# Side-chain replacements in a nanobody against bacterial thioredoxin 1

The nanobody covers a surface of bacterial thioredoxin 1 made of loops and short stretches of helix, where exposed aromatic side chains lie near several arginines.

Target sequence: MAMEQRYDEQQPAREDIDSLDGPVVLDFGTNWCGYCQASRGPVEEALADFPQVRHVMVEDGRGRPLGRSFGVKLWPTLVFLRDGQEVARLVRPTDPGAVRTALAGLGAGSASTD

Starting nanobody: QWQLVESGGGLVQAGGSLRLSCTASGFSLSRFGMGWYRQTAGNEREWVAFIDLDSRAFYADSVKGRFTISRDNAKNTVYLQMNSLKPEDTAVYYCATESGYRDSEPSWGQGTPVTVSS

Structure prediction before any mutation:
């Protein structure tokens, strides 16, 4: 499967996430989840226009603290971070336009400072 | 108490068609997204297709254009129409509910075997 990304079993520590610079999308889900699979195409389509944004896919579930620390309840949940701070989130996006809007807001709001 | 039962599998020649059914008892399918998966011996289950609550359908690249997922909530059933079958489609096919809620397990059926011979 070309261009396939997978939710990673290895999790960053919350402290490492909080100290990241620049625009990041944390994507919480599982590799078997149909809702996650349904979102993959739209999310990848939107991200293609924002190569500066890091897309970090983190496997979530029982015994996995990072998603819990962000209050993730449903999969997939995308948490949009700027310099480690959550500025937006989307749950189960299937419209690439909605994802592009969130990505644009993540980067566009920093023309003078970030 | 909640059960999903797959049916419609069997032996078919390459290029042929099969229609799989997955019928729920004890609960209403209308409240869930539904997925089809397949598994060969020694491998993890592979996602095949998903249909959401609004009946929007999504497919793995390997089956796009050949398979169609649909649902009939009045019959509490989800279907997988499989056309232009290939030997690599040989697997046990499973349906599953998809709540997608954190820490929820999907409900799985028992599977229906499909063998595609050349």
């Amino acid at each position: 499967m070309a261009m396939e990304q997978r939710y990673d079993e290895q999790q960053p520590a919350r402290e490492d996430i909080d100290s990241l610079d620049g625009p990041v999308v944390l994507d919480f889900g599982t590799n078997w989840c149909g809702y996650c699979q349904a979102s993959r195409g739209p999310v990848e389509e939107a991200l293609a226009d924002f190569p500066q944004v890091r897309h970090v896919m983190v496997e979530d579930g029982r015994g996995r603290p990072l998603g819990r620390s962000f209050g993730v309840k449903l999969w997939p949940t995308l948490v949009f971070l700027r310099d480690g701070q959550e500025v937006a989130r989307l749950v189960r996006p299937t419209d690439p336009g909605a994802v592009r809007t969130a990505l644009a807001g993540l980067g566009a709001g920093s023309a003078s400072t970030d | 108490q909640w059960q999903l039962v797959e049916s419609g599998g069997g032996l078919v020649q390459a290029g042929g068609s099969l229609r799989l059914s997955c019928t729920a008892s004890g609960f209403s399918l209308s409240r869930f997204g539904m997925g089809w998966y397949r598994q060969t011996a020694g491998n993890e289950r592979e996602w095949v297709a998903f249909i959401d609550l609004d009946s929007r359908a999504f497919y793995a690249d390997s089956v796009k254009g050949r398979f169609t997922i649909s649902r009939d909530n009045a019959k509490n059933t989800v279907y997988l129409q499989m056309n232009s079958l290939k030997p690599e489609d040989t697997a046990v096919y499973y349906c599953a509910t998809e709540s997608g809620y954190r820490d929820s397990e999907p409900s799985w059926g028992q599977g229906t075997p499909v063998t595609v011979s050349s």

The binder's framework, CDR2 and part of CDR3 meet target W32 to A38, while CDR3 also reaches target D60, R68, K73 to W75 and R92. Numbering is sequential along each chain, not by an antibody scheme. All complexes are computed models, and every outcome is a prediction drawn from them rather than a measurement. Each variant alters the running best, initially the starting nanobody.

Variant 1. The replacement is Y to L at position 101, where tyrosine rests against target L74. Predicted affinity holds level, and the running best stands. Leucine keeps the contact, suggesting that it needs no aromatic ring.

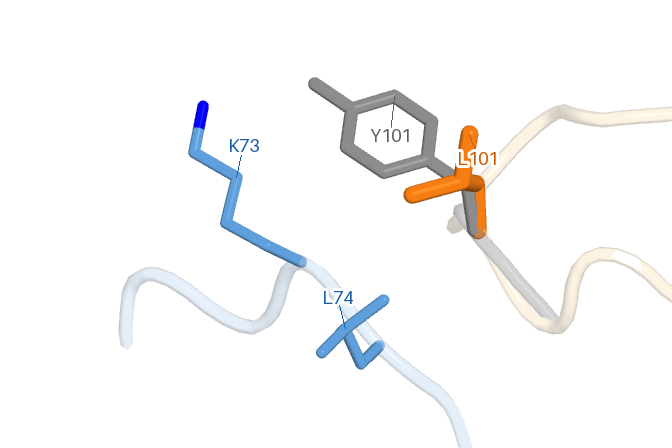
Y to L at position 101 near target K73 and L74, with the old side chain gray, the new orange and target residues blue. The close-ups each come from a single predicted structure, whose polar contacts are dashed; a bond that most other predictions lack is treated as absent in the text.

Variant 2. F to E at position 50 accompanies S to T at 104. The phenylalanine lies against target G34 and Y35; the serine grazes target W32. Predicted affinity falls sharply, and both are discarded. No reliable pose emerges, but burying a charge at 50 is a plausible cost.

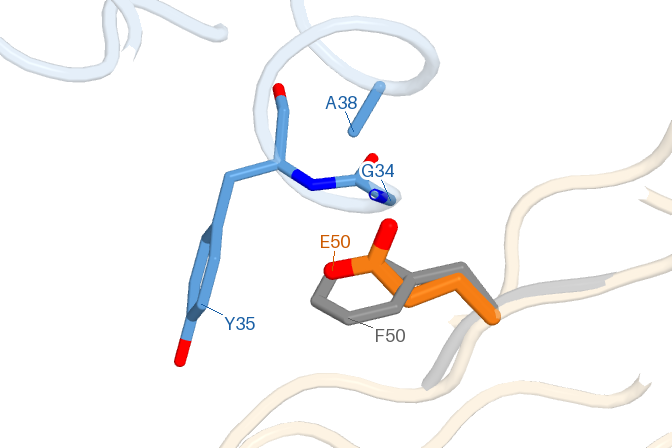
F to E at position 50, overlaid on the earlier pose, with target G34, Y35 and A38.

Variant 3. The replacements are L to G at position 53, E to Y at 98 and D to S at 103. The leucine brushes target Y35, the glutamate contacts target C33 to Y35 and hydrogen-bonds to G34, and the aspartate bonds to target R62 and R68. The set is inferior by the score and is dropped. Its pose is uncertain, though losing the carboxylates may cost polar bonds.

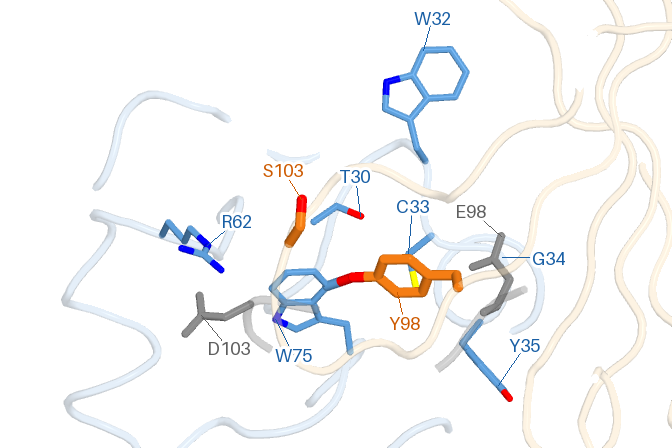
E to Y at position 98 and D to S at 103, with target W32 to Y35, R62 and W75.

Variant 4. G to L at position 33, just touching target Y35, joins R to Q at 102. The arginine forms a salt bridge with target D60 and lies against R68, K73 and W75. Little change is predicted, and neither is kept. Leucine and binder D52 now meet target Y35 and glutamine bonds to the target V72 backbone, perhaps offsetting the lost salt bridge and lost backbone bonds from binder S99 and G100.

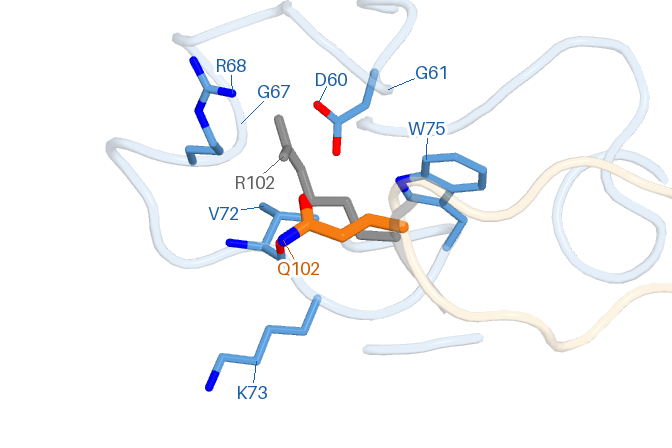
R to Q at position 102, with target D60, R68, V72, K73 and W75.

Variant 5. L to R at position 53 comes with S to G at 55; only the leucine reaches the target, lightly, at Y35. The variant ties with the running best, which stays. Neither new residue makes a lasting contact, which probably explains the tolerance.

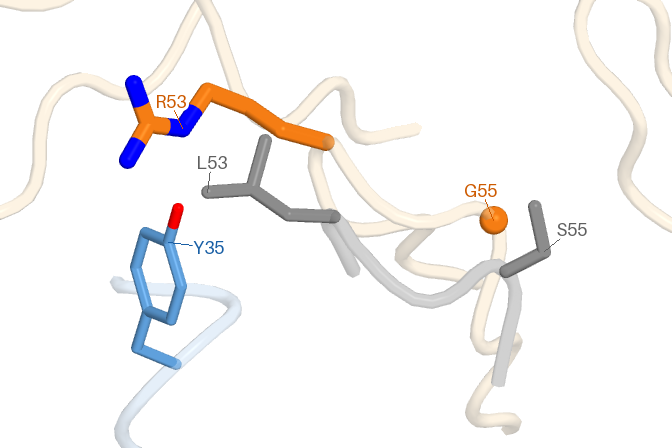
L to R at position 53 and S to G at 55, with target Y35.

Variant 6. R to W at position 102 removes the arginine that pairs with target D60 but sits near the like charge of target R68. Predicted affinity rises, making this the running best. Tryptophan fits against target G61, R62, R68, K73 and W75 and keeps the backbone bond to K73. A broad neutral ring likely fills this site without repulsion, outweighing the salt bridge.

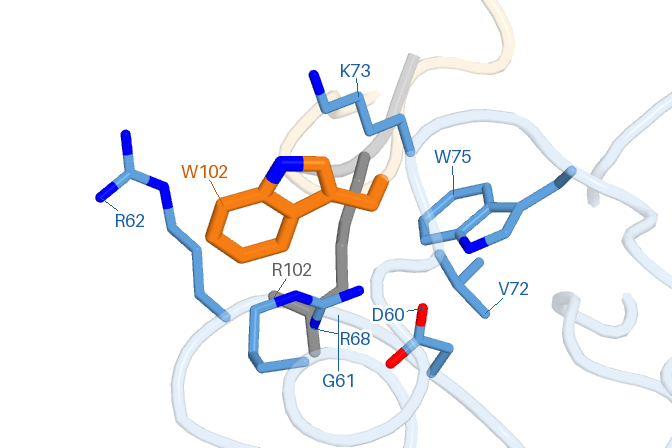
R to W at position 102, with target D60 to R62, R68, K73 and W75.

Variant 7. S to P at position 99 changes a residue whose backbone hydrogen-bonds to target R92. The predicted effect is neutral, and serine stays. Proline only skims target W32, Y35 and R92; its rigidity may compensate for the reduced contact.

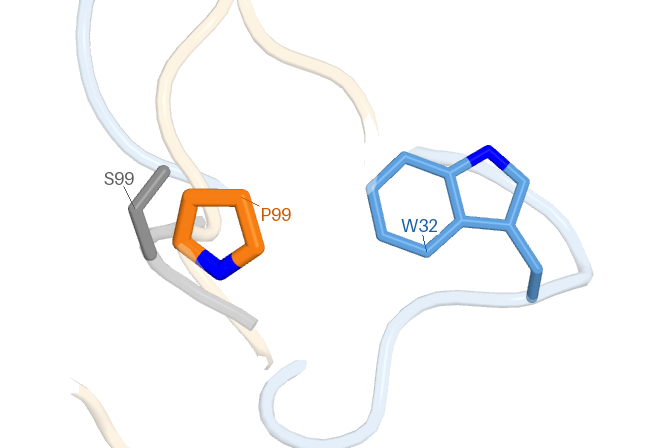
S to P at position 99, with target W32.

Variant 8. The replacements are S to G at position 99, G to L at 100 and Y to L at 101. The old stretch makes backbone bonds to target R92 and W75 and leans on K73 and L74. The combination is expected to hurt and is set aside. All three new residues make only glancing contact. Since leucine at 101 is tolerated earlier, moving the glycine may be what distorts the loop.

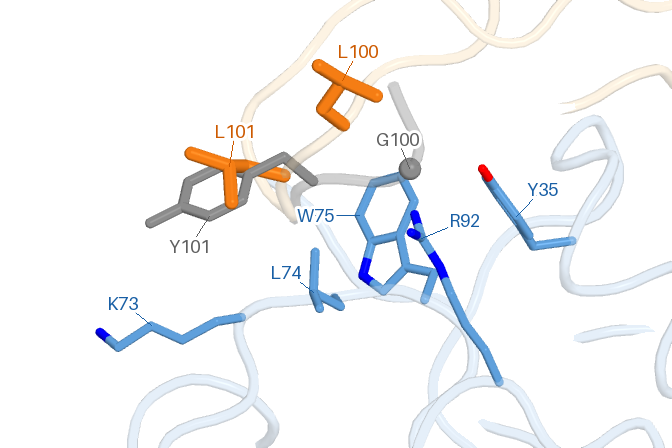
G to L at position 100 and Y to L at 101, with target Y35, K73 to W75 and R92.

Variant 9. This combines F to Y at position 58, S to P at 99 and Y to T at 101. The old residues contact target A38 and T94, R92, and K73 and L74, respectively. Superior by the score, it becomes the running best. Tyrosine retains target A38 and T94, threonine retains L74, and proline grazes Y35 and R92. These contacts do not explain the gain, and no single replacement can be credited.

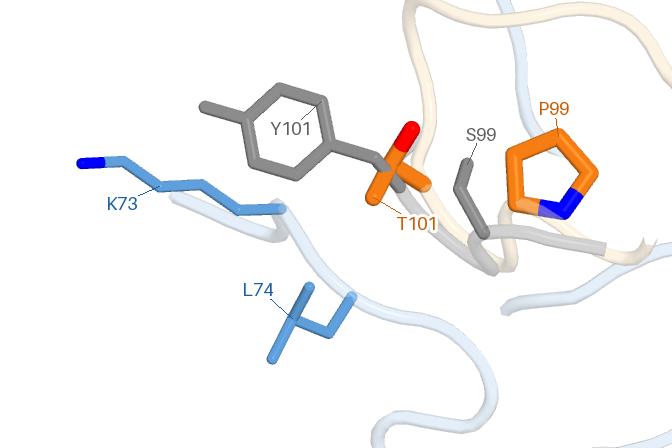
Y to T at position 101 and S to P at 99, with target K73 and L74.

Variant 10. L to V at position 53, at the edge of target Y35, accompanies T to I at 101, against target L74. Predicted affinity falls, and the running best stands. Isoleucine makes only faint contacts, and binder Y37 loses its packing with target W32, possibly reflecting a shifted fit.

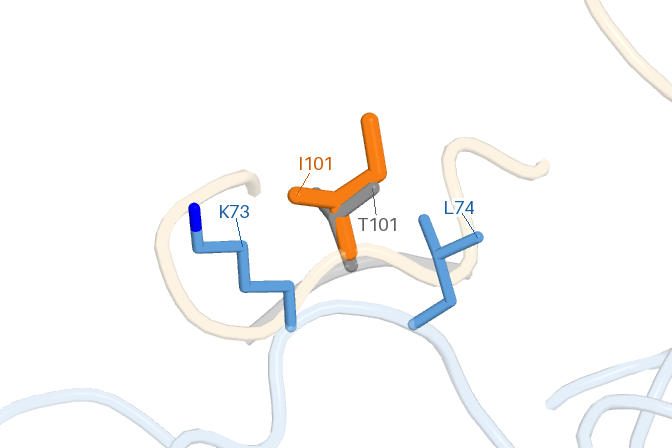
T to I at position 101, with target K73 and L74.

Variant 11. T to E at position 101, beside target L74, is paired with W to R at 102, whose ring spans target G61, R62, R68, K73 and W75. The pair is inferior by the score and is dropped. Glutamate still meets target L74, and arginine regains the salt bridge to D60 but again approaches R68. This agrees with variant 6, although glutamate may contribute.

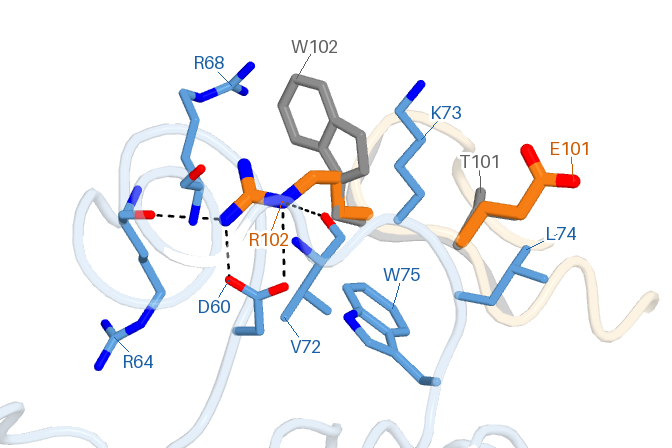
W to R at position 102 and T to E at 101, with target D60, R68 and K73 to W75.

Variant 12. F to M at position 50 joins Y to F at 58. The old residues cover target G34, Y35 and A38, and target A38 and T94, respectively. Together they are expected to help, and both are carried forward. Methionine lies on target G34 and Y35, position 58 keeps its partners, and binder W47 gains contact with target G34. A flexible chain may let the surfaces settle closer, though neither replacement is tested alone.

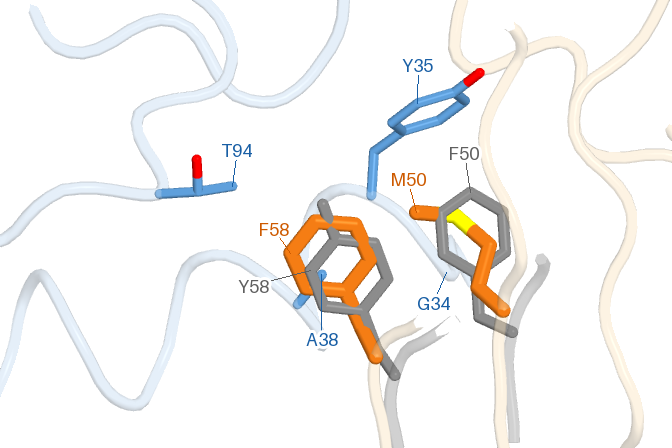
F to M at position 50 and Y to F at 58, with target G34, Y35, A38 and T94.

Variant 13. M to Y at position 50 alters the side chain covering target G34 and Y35. Predicted affinity falls steeply, so methionine stays. Tyrosine touches the same residues, leaving the loss unexplained by contacts. Because phenylalanine is workable here, the hydroxyl may be hard to accommodate.

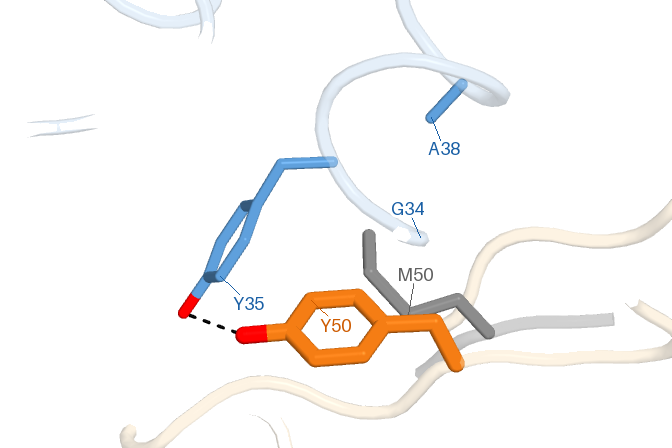
M to Y at position 50, with target G34, Y35 and A38.

Variant 14. G to A at position 33, marginally touching target Y35, comes with P to V at 106, which rests on target W32. The result is inferior by the score and is not kept. Valine still meets target W32, while alanine gains packing on target Y35 and binder E98 loses it. Crowding there or a looser loop could be responsible.

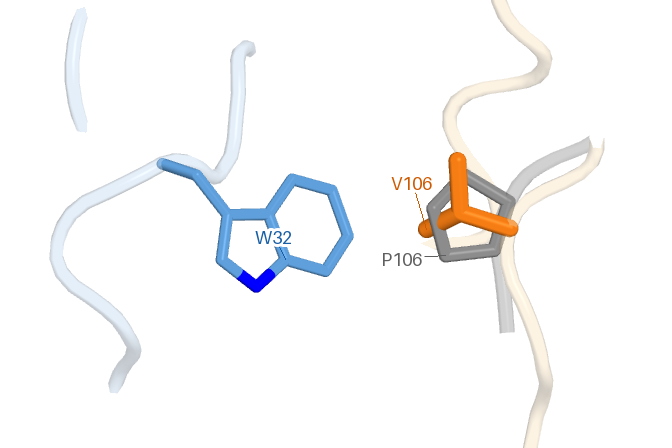
P to V at position 106, with target W32.

Variant 15. D to K at position 52, which skims target Y35, accompanies W to Q at 102, nestled among target G61, R62, R68, K73 and W75. The pair is expected to hurt greatly and is discarded. Lysine lies against target Y35, but glutamine retains only W75, and binder D103 loses its backbone bond to target R62. Losing the large ring probably matters, as may adding positive charge near an arginine-rich surface.

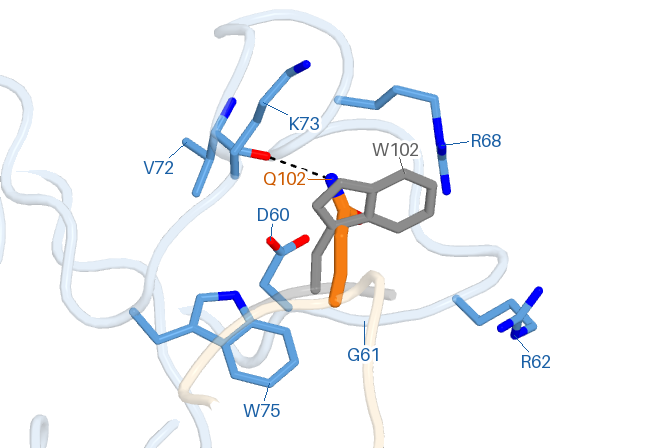
W to Q at position 102, with target G61, R62, R68, K73 and W75.

Variant 16. The replacement is P to L at position 99, whose backbone bonds to target R92 in the running best. Predicted affinity falls, and proline remains. Leucine keeps that bond, so the cost may lie in added bulk or loop flexibility.

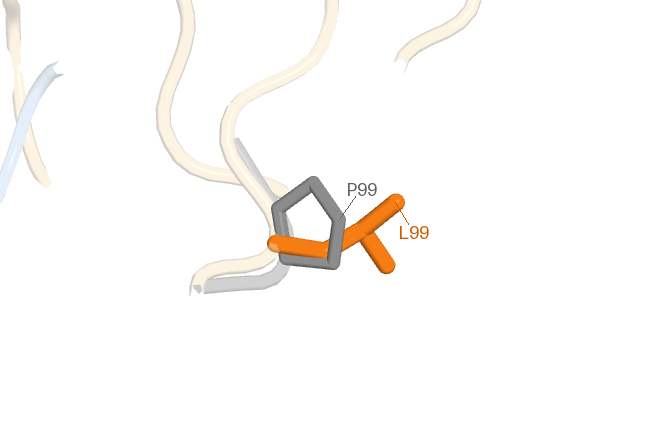
P to L at position 99, with no target residue near enough to draw.

Variant 17. M to I at position 50 is combined with P to L at 99 and D to S at 103. Methionine covers target G34 and Y35; the others bond through their backbones to target R92 and R62. The variant is far inferior by the score and is dropped. Those contacts all persist and offer no explanation. Leucine is already unfavorable alone, and branched isoleucine or the lost negative charge may add to the cost.

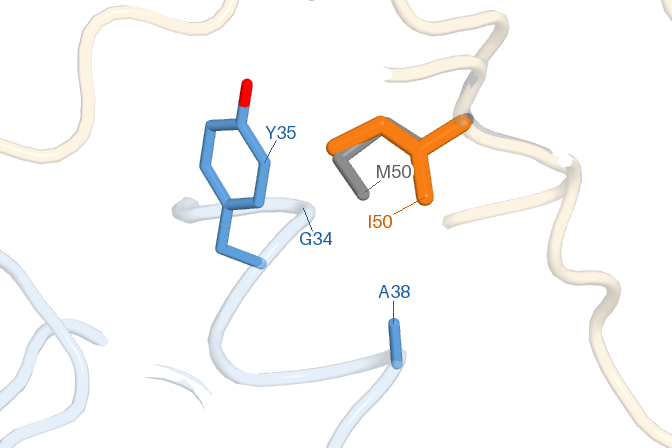
M to I at position 50, with target G34, Y35 and A38.

The overall best is variant 12, with a confidently modelled interface and predicted affinity far above the start. It carries F to M at position 50, S to P at 99, Y to T at 101 and R to W at 102.

Final nanobody: QWQLVESGGGLVQAGGSLRLSCTASGFSLSRFGMGWYRQTAGNEREWVAMIDLDSRAFYADSVKGRFTISRDNAKNTVYLQMNSLKPEDTAVYYCATEPGTWDSEPSWGQGTPVTVSS

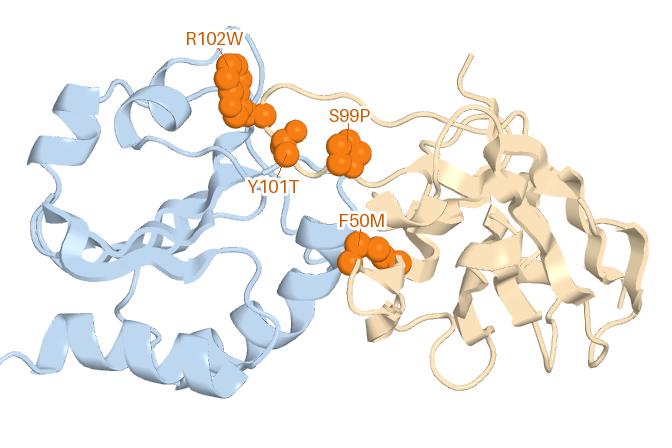
The final complex, with the target pale blue, the binder pale orange and side chains differing from the start as orange spheres.

On this target, the predictions favor a large neutral aromatic at binder position 102, against target R68 and W75, and a flexible nonpolar chain at 50, over target G34 and Y35, alongside phenylalanine at 58. They favor proline, glycine and threonine at 99 to 101, a stretch whose backbone bonds to target W75 and R92. Binder Y37, W47, E98, D103 and P106 supply further contacts, and binder E44 pairs with target R6. The predictions argue against tyrosine at 50, leucine at 99 and arginine at 102 and, less certainly because other replacements accompany them, against charge or branching at 50 and bulk at 100.